# Reading a nanobody interface with ribonuclease VapC

An arginine stands beside a run of aspartates on ribonuclease VapC, a positive charge bordering an acidic patch. Our nanobody meets the target here and across neighbouring helices that carry leucines and further arginines. Nothing here comes from experiment: the structures and the effects on binding are all computed.

Target sequence: MKLLIDTNIFLEVILEQEKVKEAQALLSQVEKHKFFISDYSLHSIGLLLFRRRQHEVFRRFLKDMILEAGVTVIALAAQEMEDIIQAAQQFGLDFDDAYQYAVAADYNLTIVSFDSDFDRTERGRKTPKDLLEG

Starting nanobody: QVQLVESGGGLVQAGGSLRLSCAASGFTFSSYKMRWYRQAPGKEREWVAAISSDGRRAYYADSVKGRFTISRDNAKNTVYLQMNSLKPEDTAVYYCNVRLRIELPLKRDYWGQGTQVTVSA

The predicted pose of the binder on its target:
Amino acid sequence: MKLLIDTNIFLEVILEQEKVKEAQALLSQVEKHKFFISDYSLHSIGLLLFRRRQHEVFRRFLKDMILEAGVTVIALAAQEMEDIIQAAQQFGLDFDDAYQYAVAADYNLTIVSFDSDFDRTERGRKTPKDLLEG
Amino acid sequence: QVQLVESGGGLVQAGGSLRLSCAASGFTFSSYKMRWYRQAPGKEREWVAAISSDGRRAYYADSVKGRFTISRDNAKNTVYLQMNSLKPEDTAVYYCNVRLRIELPLKRDYWGQGTQVTVSA
């Protein structure tokens, strides 16, 4: 499947949170899925890790996910940025969720996220567990 | 410390009405949207309704549209769920929720203890 991986999935792995094993298991399925990350998610992860002075953690993330696993970085074009506003107002999403929704819609991707706010959207979401049980 | 305390649940016959309340403290209530979720036995927690921080926009799951109304009183730090035309399928523990931004991009959900709603046939 073509999957947009939301920021919280990557952070689950980076920060070794409660669901790290299922997130890692999904992200290891590189033959089964094509993985995408938005420029917004990548920037957000970088900002967090730099604020925490964890530059080496960010370098390892870039190497493992972007360079070696081939996670594709995607972005919205400037004329598509108004879709963020429409998604936010239509579904009651904050900016970061509205951005992810808009980029997934533009590239026709399935959203993978732990954030249940996507459940009120037309595209919905999948969790890592949902995809591993398939 | 964030606290959410739900009240107003109970046993009601199908077709009846209940009004749930959630008293909030420990954060700037008027700055955040508020949400209601519910969880039936053996099922995952599901979203029911959301309301914008200023109360001007309300959002509903398809299963409750036209029957439930979410509202808020920012002077009282309280969010409400008016539930009309109740069905046995609405039987669940109802939870109030707020999501706070603790450090971008990190967010945390805070939940109340829940209030039981039971709708008899």

Numbering runs sequentially along each chain, without an antibody scheme. That arginine is target R120, near D115 and D117. Each variant carries a replacement in the nanobody and is compared with the reference, the best design so far.

## 1. Y59Q

Y59 in CDR2 lies against target Q90, F91 and G92 and hydrogen bonds to the backbone of Q89. With glutamine there, the nanobody is predicted to bind far more weakly. No reliable binding arrangement emerges, so the contacts cannot tell us why, though losing the ring's broad surface is a plausible cause.

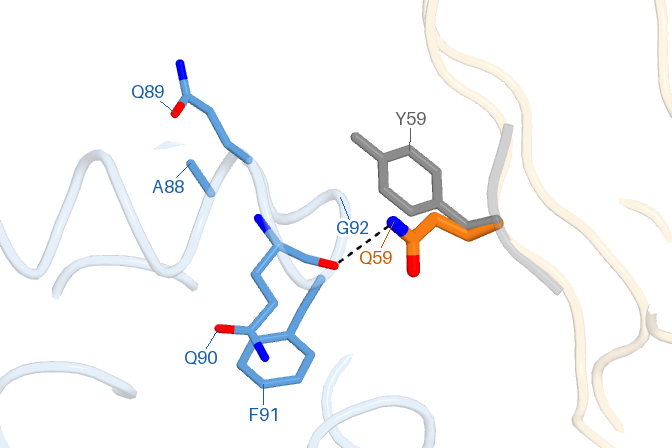
Y59Q beside target Q89, Q90, F91 and G92, with the old side chain gray, the new one orange and target residues blue. These views use one predicted model apiece and draw its polar contacts as dashes; the text counts only contacts that most of the models share.

## 2. R99W

In CDR3, R99 forms salt bridges with target D115 and D117. Tryptophan is predicted to impair binding severely. The complex is too uncertain to read, but a bulky, neutral ring seems a poor partner for carboxylates.

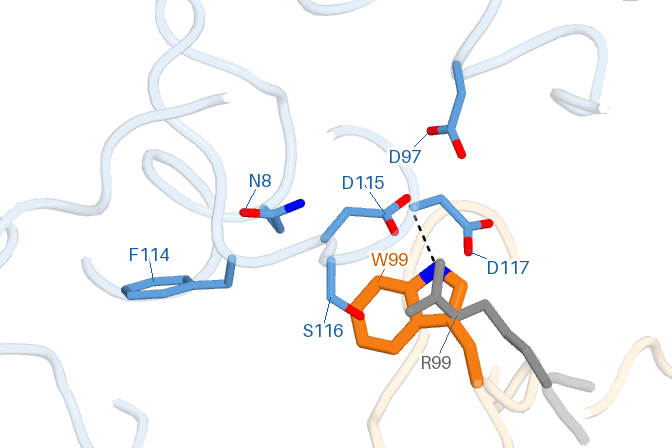
R99W near target D97, D115, S116 and D117.

## 3. L104F

L104, further along CDR3, engages the target only through a backbone hydrogen bond to R51. The phenylalanine variant is predicted to bind more tightly and becomes the reference. The hydrogen bond survives, and the ring now rests against target Y40, S44 and L47, probably covering surface that leucine leaves unused.

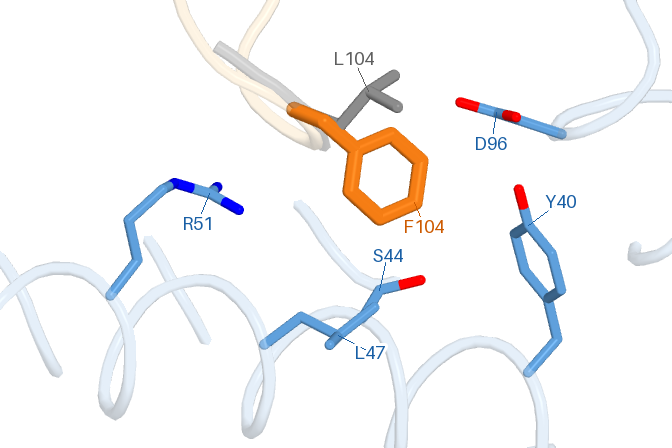
L104F with target Y40, S44, L47 and R51.

## 4. F104H

Histidine replaces the ring that now meets target Y40, S44 and L47. Predicted binding is about the same, so F104 stays. H104 keeps the Y40 and S44 contacts and the backbone bond to R51, loses L47, and adds a hydrogen bond to S44. A polar bond may make up for the smaller hydrophobic surface.

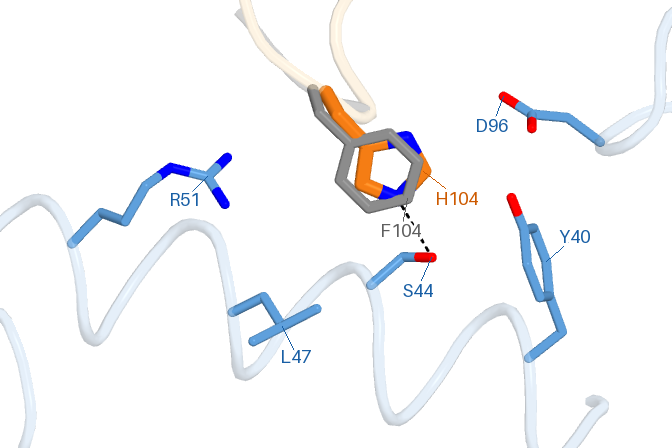
F104H with target Y40, S44, L47 and R51.

## 5. R99K

Lysine takes the place of the arginine bridging target D115 and D117. This is predicted to improve binding, and K99 joins F104 in the reference. Only the D115 salt bridge remains, so the contacts do not explain the gain. Perhaps a slimmer cation sits more comfortably here.

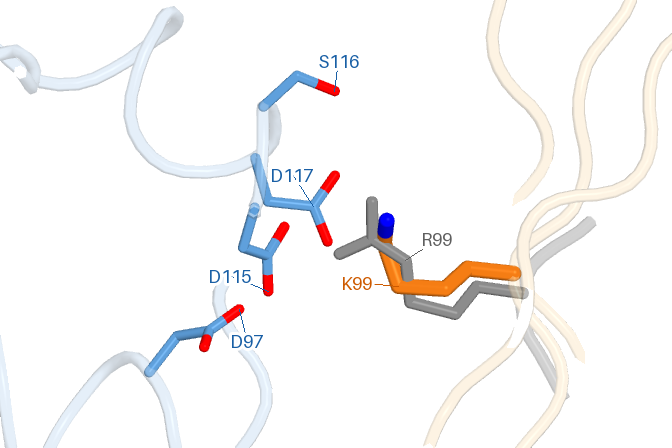
R99K near target D115, S116 and D117.

## 6. F104L

F104, which in this reference touches target Y40 and S44, reverts to leucine. The variant is predicted to bind much more weakly. Only the backbone bond to R51 is left, supporting the idea that the ring matters with either lysine or arginine at nanobody position 99.

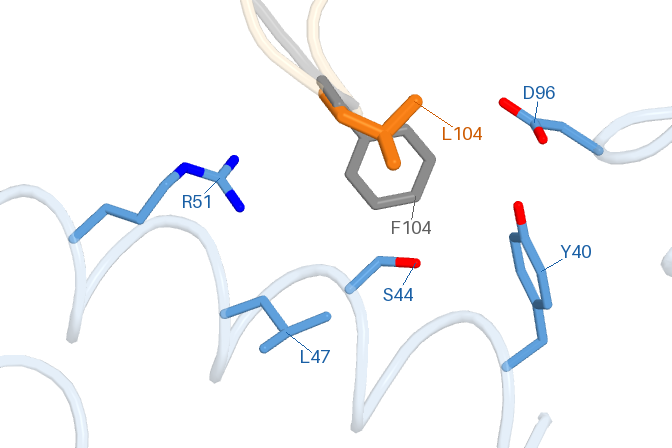
F104L with target Y40, S44, L47 and R51.

## 7. D54S

D54 in CDR2 has no persistent contact with the target. Serine leaves predicted binding essentially unchanged and is not carried forward. It finds no partner either, as one might expect outside the interface.

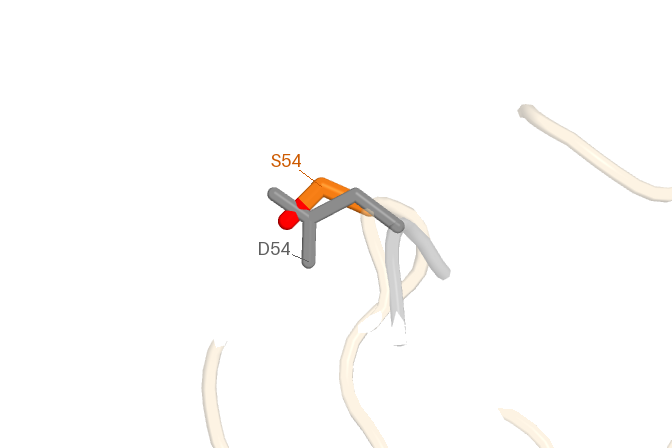
D54S, with no target residue close enough to draw.

## 8. Y59I

In the current reference, Y59 hydrogen bonds to the backbone of target Q89 and G92 and leans against F91, G92 and R120. Isoleucine is predicted to impair binding. It only grazes those last residues and has no hydroxyl for the backbone bonds, suggesting that hydrophobicity alone is insufficient.

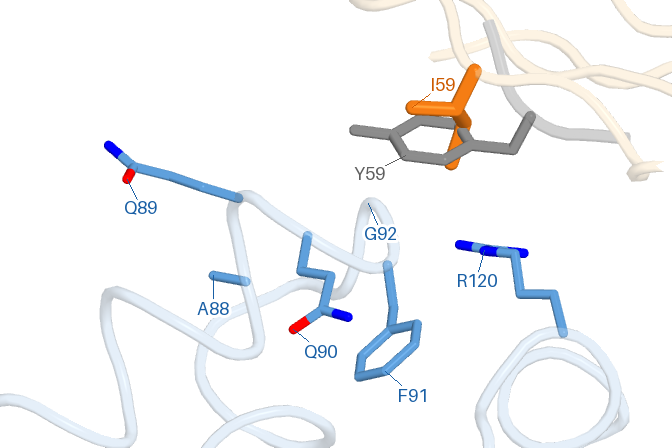
Y59I beside target Q89, F91, G92 and R120.

## 9. L106F

L106 in CDR3 nestles against target L15 and L48. With phenylalanine, the design is predicted to bind far more weakly. The ring keeps both contacts and reaches target L11, but nanobody P105 loses target T7, and nanobody K107 loses its salt bridge to D96. The extra bulk probably shifts the loop at its neighbours' expense.

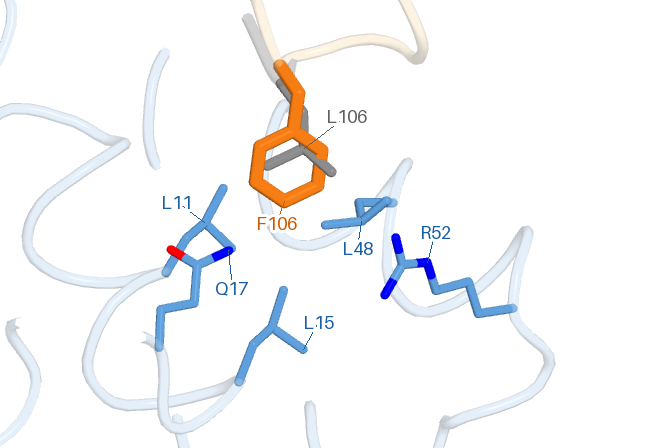
L106F among target L11, L15 and L48.

## 10. F104I

Isoleucine replaces the phenylalanine lying against target Y40 and S44. The replacement is predicted to impair binding greatly. Like leucine, it retains only the backbone bond to R51, and nanobody L106 also slips off target L15. A flat ring seems to suit this surface better than a branched aliphatic chain.

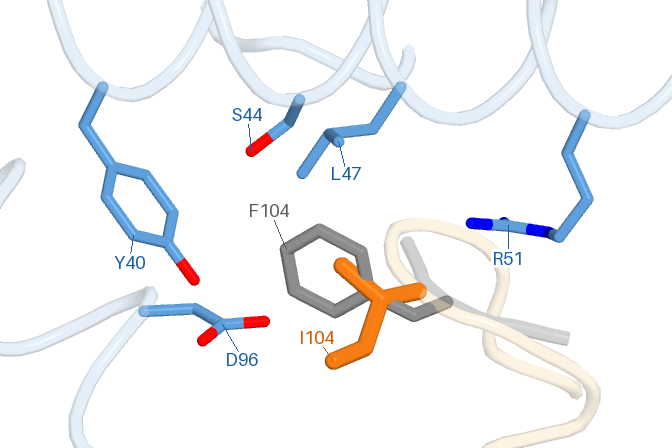
F104I with target Y40, S44, L47 and R51.

## 11. R35F

R35 in CDR1 forms a salt bridge with target D117 but also sits close to the like charge of target R120. The phenylalanine variant is predicted to bind much more weakly. Its ring hardly engages either residue, and nanobody K107 loses its bridge to D96. The repulsion is gone, but a rigid, bulky group may fit poorly here.

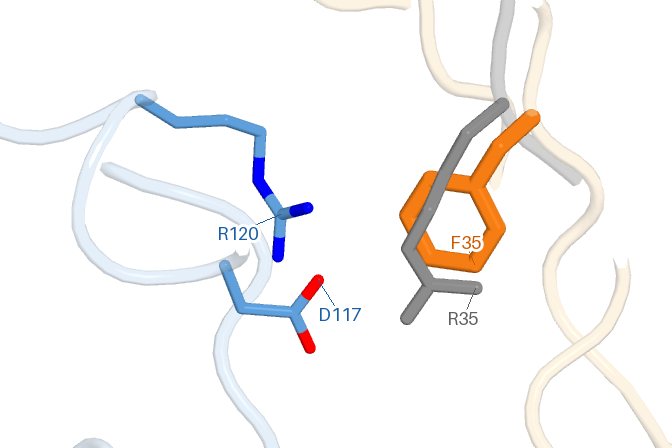
R35F facing target D117 and R120.

## 12. P105K

P105 in CDR3 sits among target T7, L11, S44 and L48. Lysine is predicted to impair binding drastically. The model gives no dependable placement for the nanobody. Plausibly, a long, charged chain is ill suited to this largely nonpolar niche.

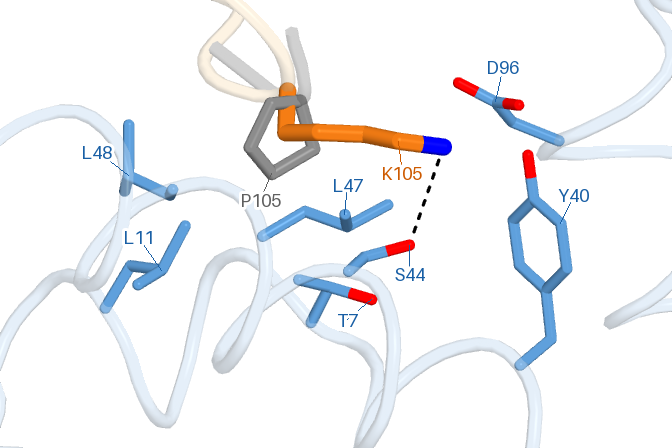
P105K among target T7, L11, S44 and L48.

## 13. P105D

Aspartate replaces the same proline, tucked against target T7, L11, S44 and L48. This variant is predicted to bind far more weakly, again with no trustworthy complex to inspect. Since both charges fare badly, the cause may be burial of a charge, loss of proline's restraint on the loop, or both.

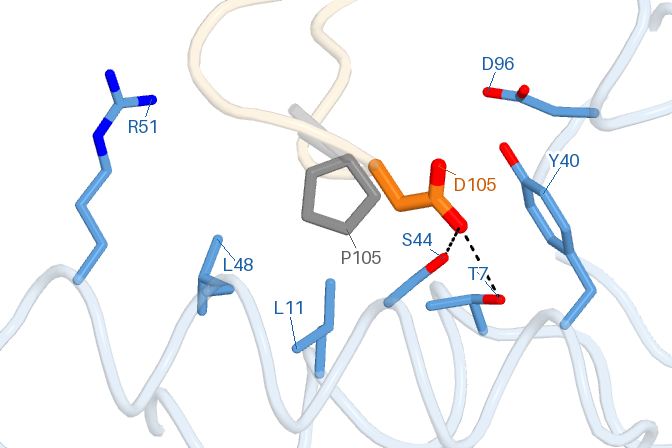
P105D among target T7, L11, S44 and L48.

## 14. K99N

K99 holds a salt bridge to target D115. With asparagine, the nanobody is predicted to bind more weakly. The shorter, neutral side chain scarcely reaches D115, and new contacts elsewhere, including a bridge from nanobody K33 to target D117, apparently do not compensate. Together with the tryptophan result, this argues for a positive charge here.

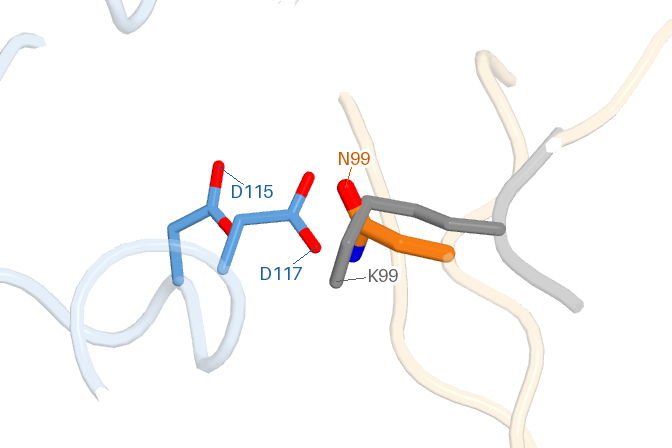
K99N near target D115 and D117.

## 15. Y59L

Leucine replaces the tyrosine that bonds to the backbone of target Q89 and G92 and touches F91, G92 and R120. It is predicted to impair binding. Only the F91 contact survives. Glutamine, isoleucine and leucine all fall short, suggesting that tyrosine's combination of ring and hydroxyl matters, although no variant separates the two.

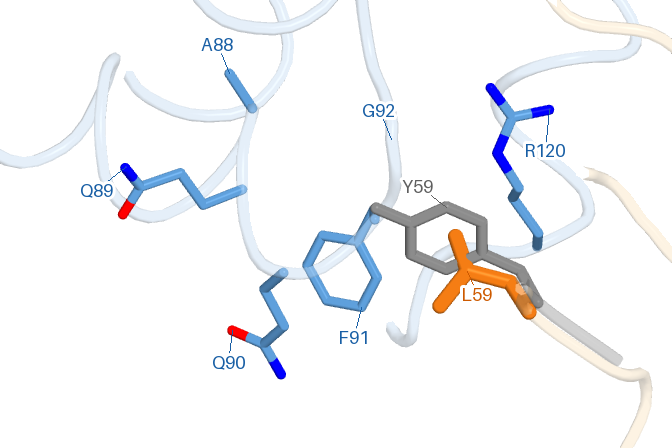
Y59L beside target Q89, F91, G92 and R120.

## 16. R101P

R101 in CDR3 forms salt bridges with target D94 and D96 in this reference. Proline is predicted to make little difference to binding, and R101 stays. P101 has no lasting target contact, so the lost bridges seem dispensable. Nanobody K107 may already satisfy those aspartates, or proline may repay the loss by stiffening the loop.

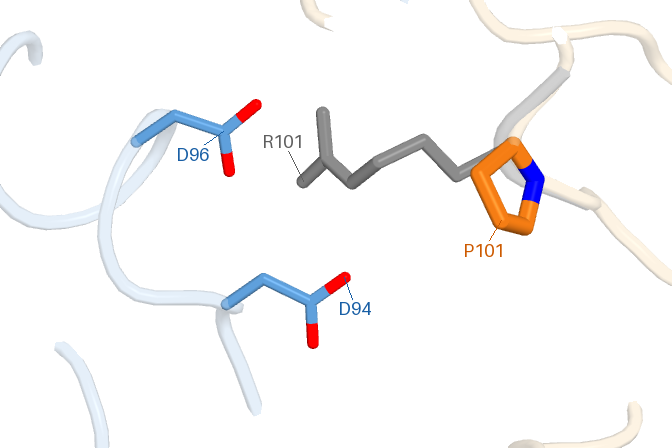
R101P near target D94 and D96.

## 17. R35V

Valine replaces the arginine that pairs with target D117 while lying near target R120. The variant is predicted to bind much more tightly and becomes the reference. V35 itself only brushes R120, but its surroundings rearrange. Nanobody K33 gives up its hydrogen bond to the target G92 backbone and bridges to D117, nanobody A50 settles against R120, and framework W47 hydrogen bonds to the target D119 backbone.

Phenylalanine also removes the charge, so relief of repulsion cannot be the whole explanation. Valine's small size probably lets the surfaces close while K33 takes over the salt bridge.

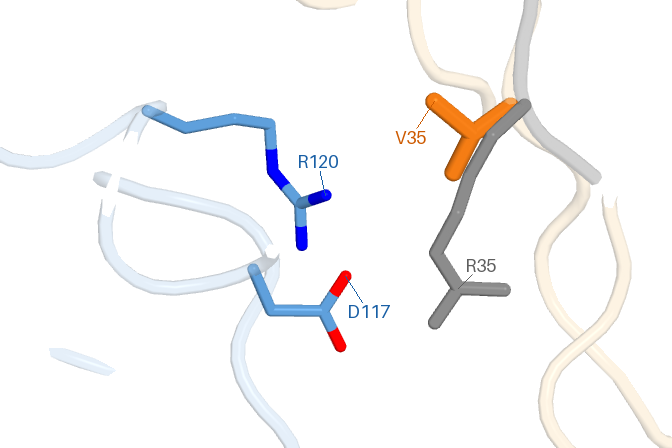
R35V facing target D117 and R120.

## 18. K107N

K107 in CDR3 makes salt bridges with target D94, D96 and D97. Asparagine is predicted to impair binding, so the lysine stays. N107 makes no steady contact. Nanobody K99 picks up bridges to D94, D97 and D117, while R101 loses D94. The acidic cluster appears better served by a long cation at 107 than by this reshuffling.

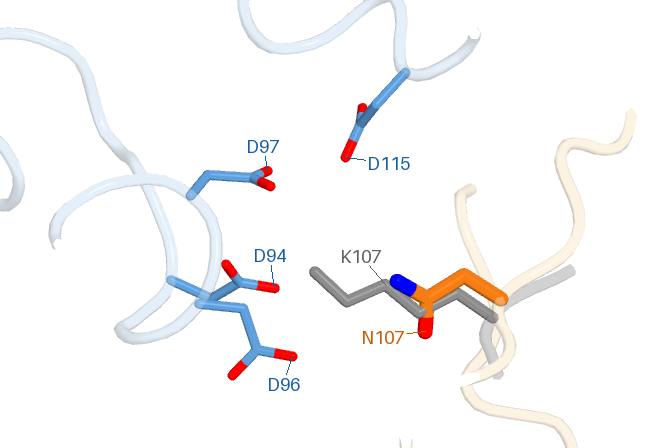
K107N beside target D94, D96 and D97.

## What this target wants

The best design carries R35V/R99K/L104F. It is predicted to bind far more tightly than the starting nanobody, and its interface is modelled with confidence.

Final nanobody: QVQLVESGGGLVQAGGSLRLSCAASGFTFSSYKMVWYRQAPGKEREWVAAISSDGRRAYYADSVKGRFTISRDNAKNTVYLQMNSLKPEDTAVYYCNVKLRIEFPLKRDYWGQGTQVTVSA

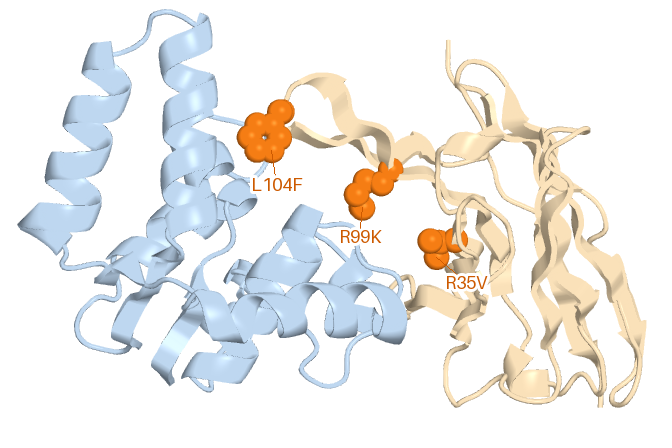
The final complex, with the target pale blue, the nanobody pale orange and side chains that differ from the start as orange spheres.

Against the target's helices, the predictions favor a closely fitted CDR3. Position 104 needs a ring against target Y40 and S44: phenylalanine or histidine serves, whereas leucine and isoleucine do not. Proline at 105 is preferred to either charge, and leucine at 106 to the larger phenylalanine. Nanobody E103 pairs with target R51 and R52, though its contribution is untested.

At the acidic patches, the predictions favor lysine at 99 for target D115 and at 107 for D94, D96 and D97. Not every salt bridge counts equally, since R101 can give way to proline with little predicted effect. Tyrosine remains the choice at 59, where it meets both backbone and side chains of target Q89 to G92.

Opposite target R120, the predictions favor a small, neutral side chain at nanobody position 35, leaving K33 to pair with D117. The things to avoid are bulk or positive charge at 35, charge at 105, extra bulk at 106, neutral replacements for the lysines at 99 and 107, and loss of the rings at 59 and 104.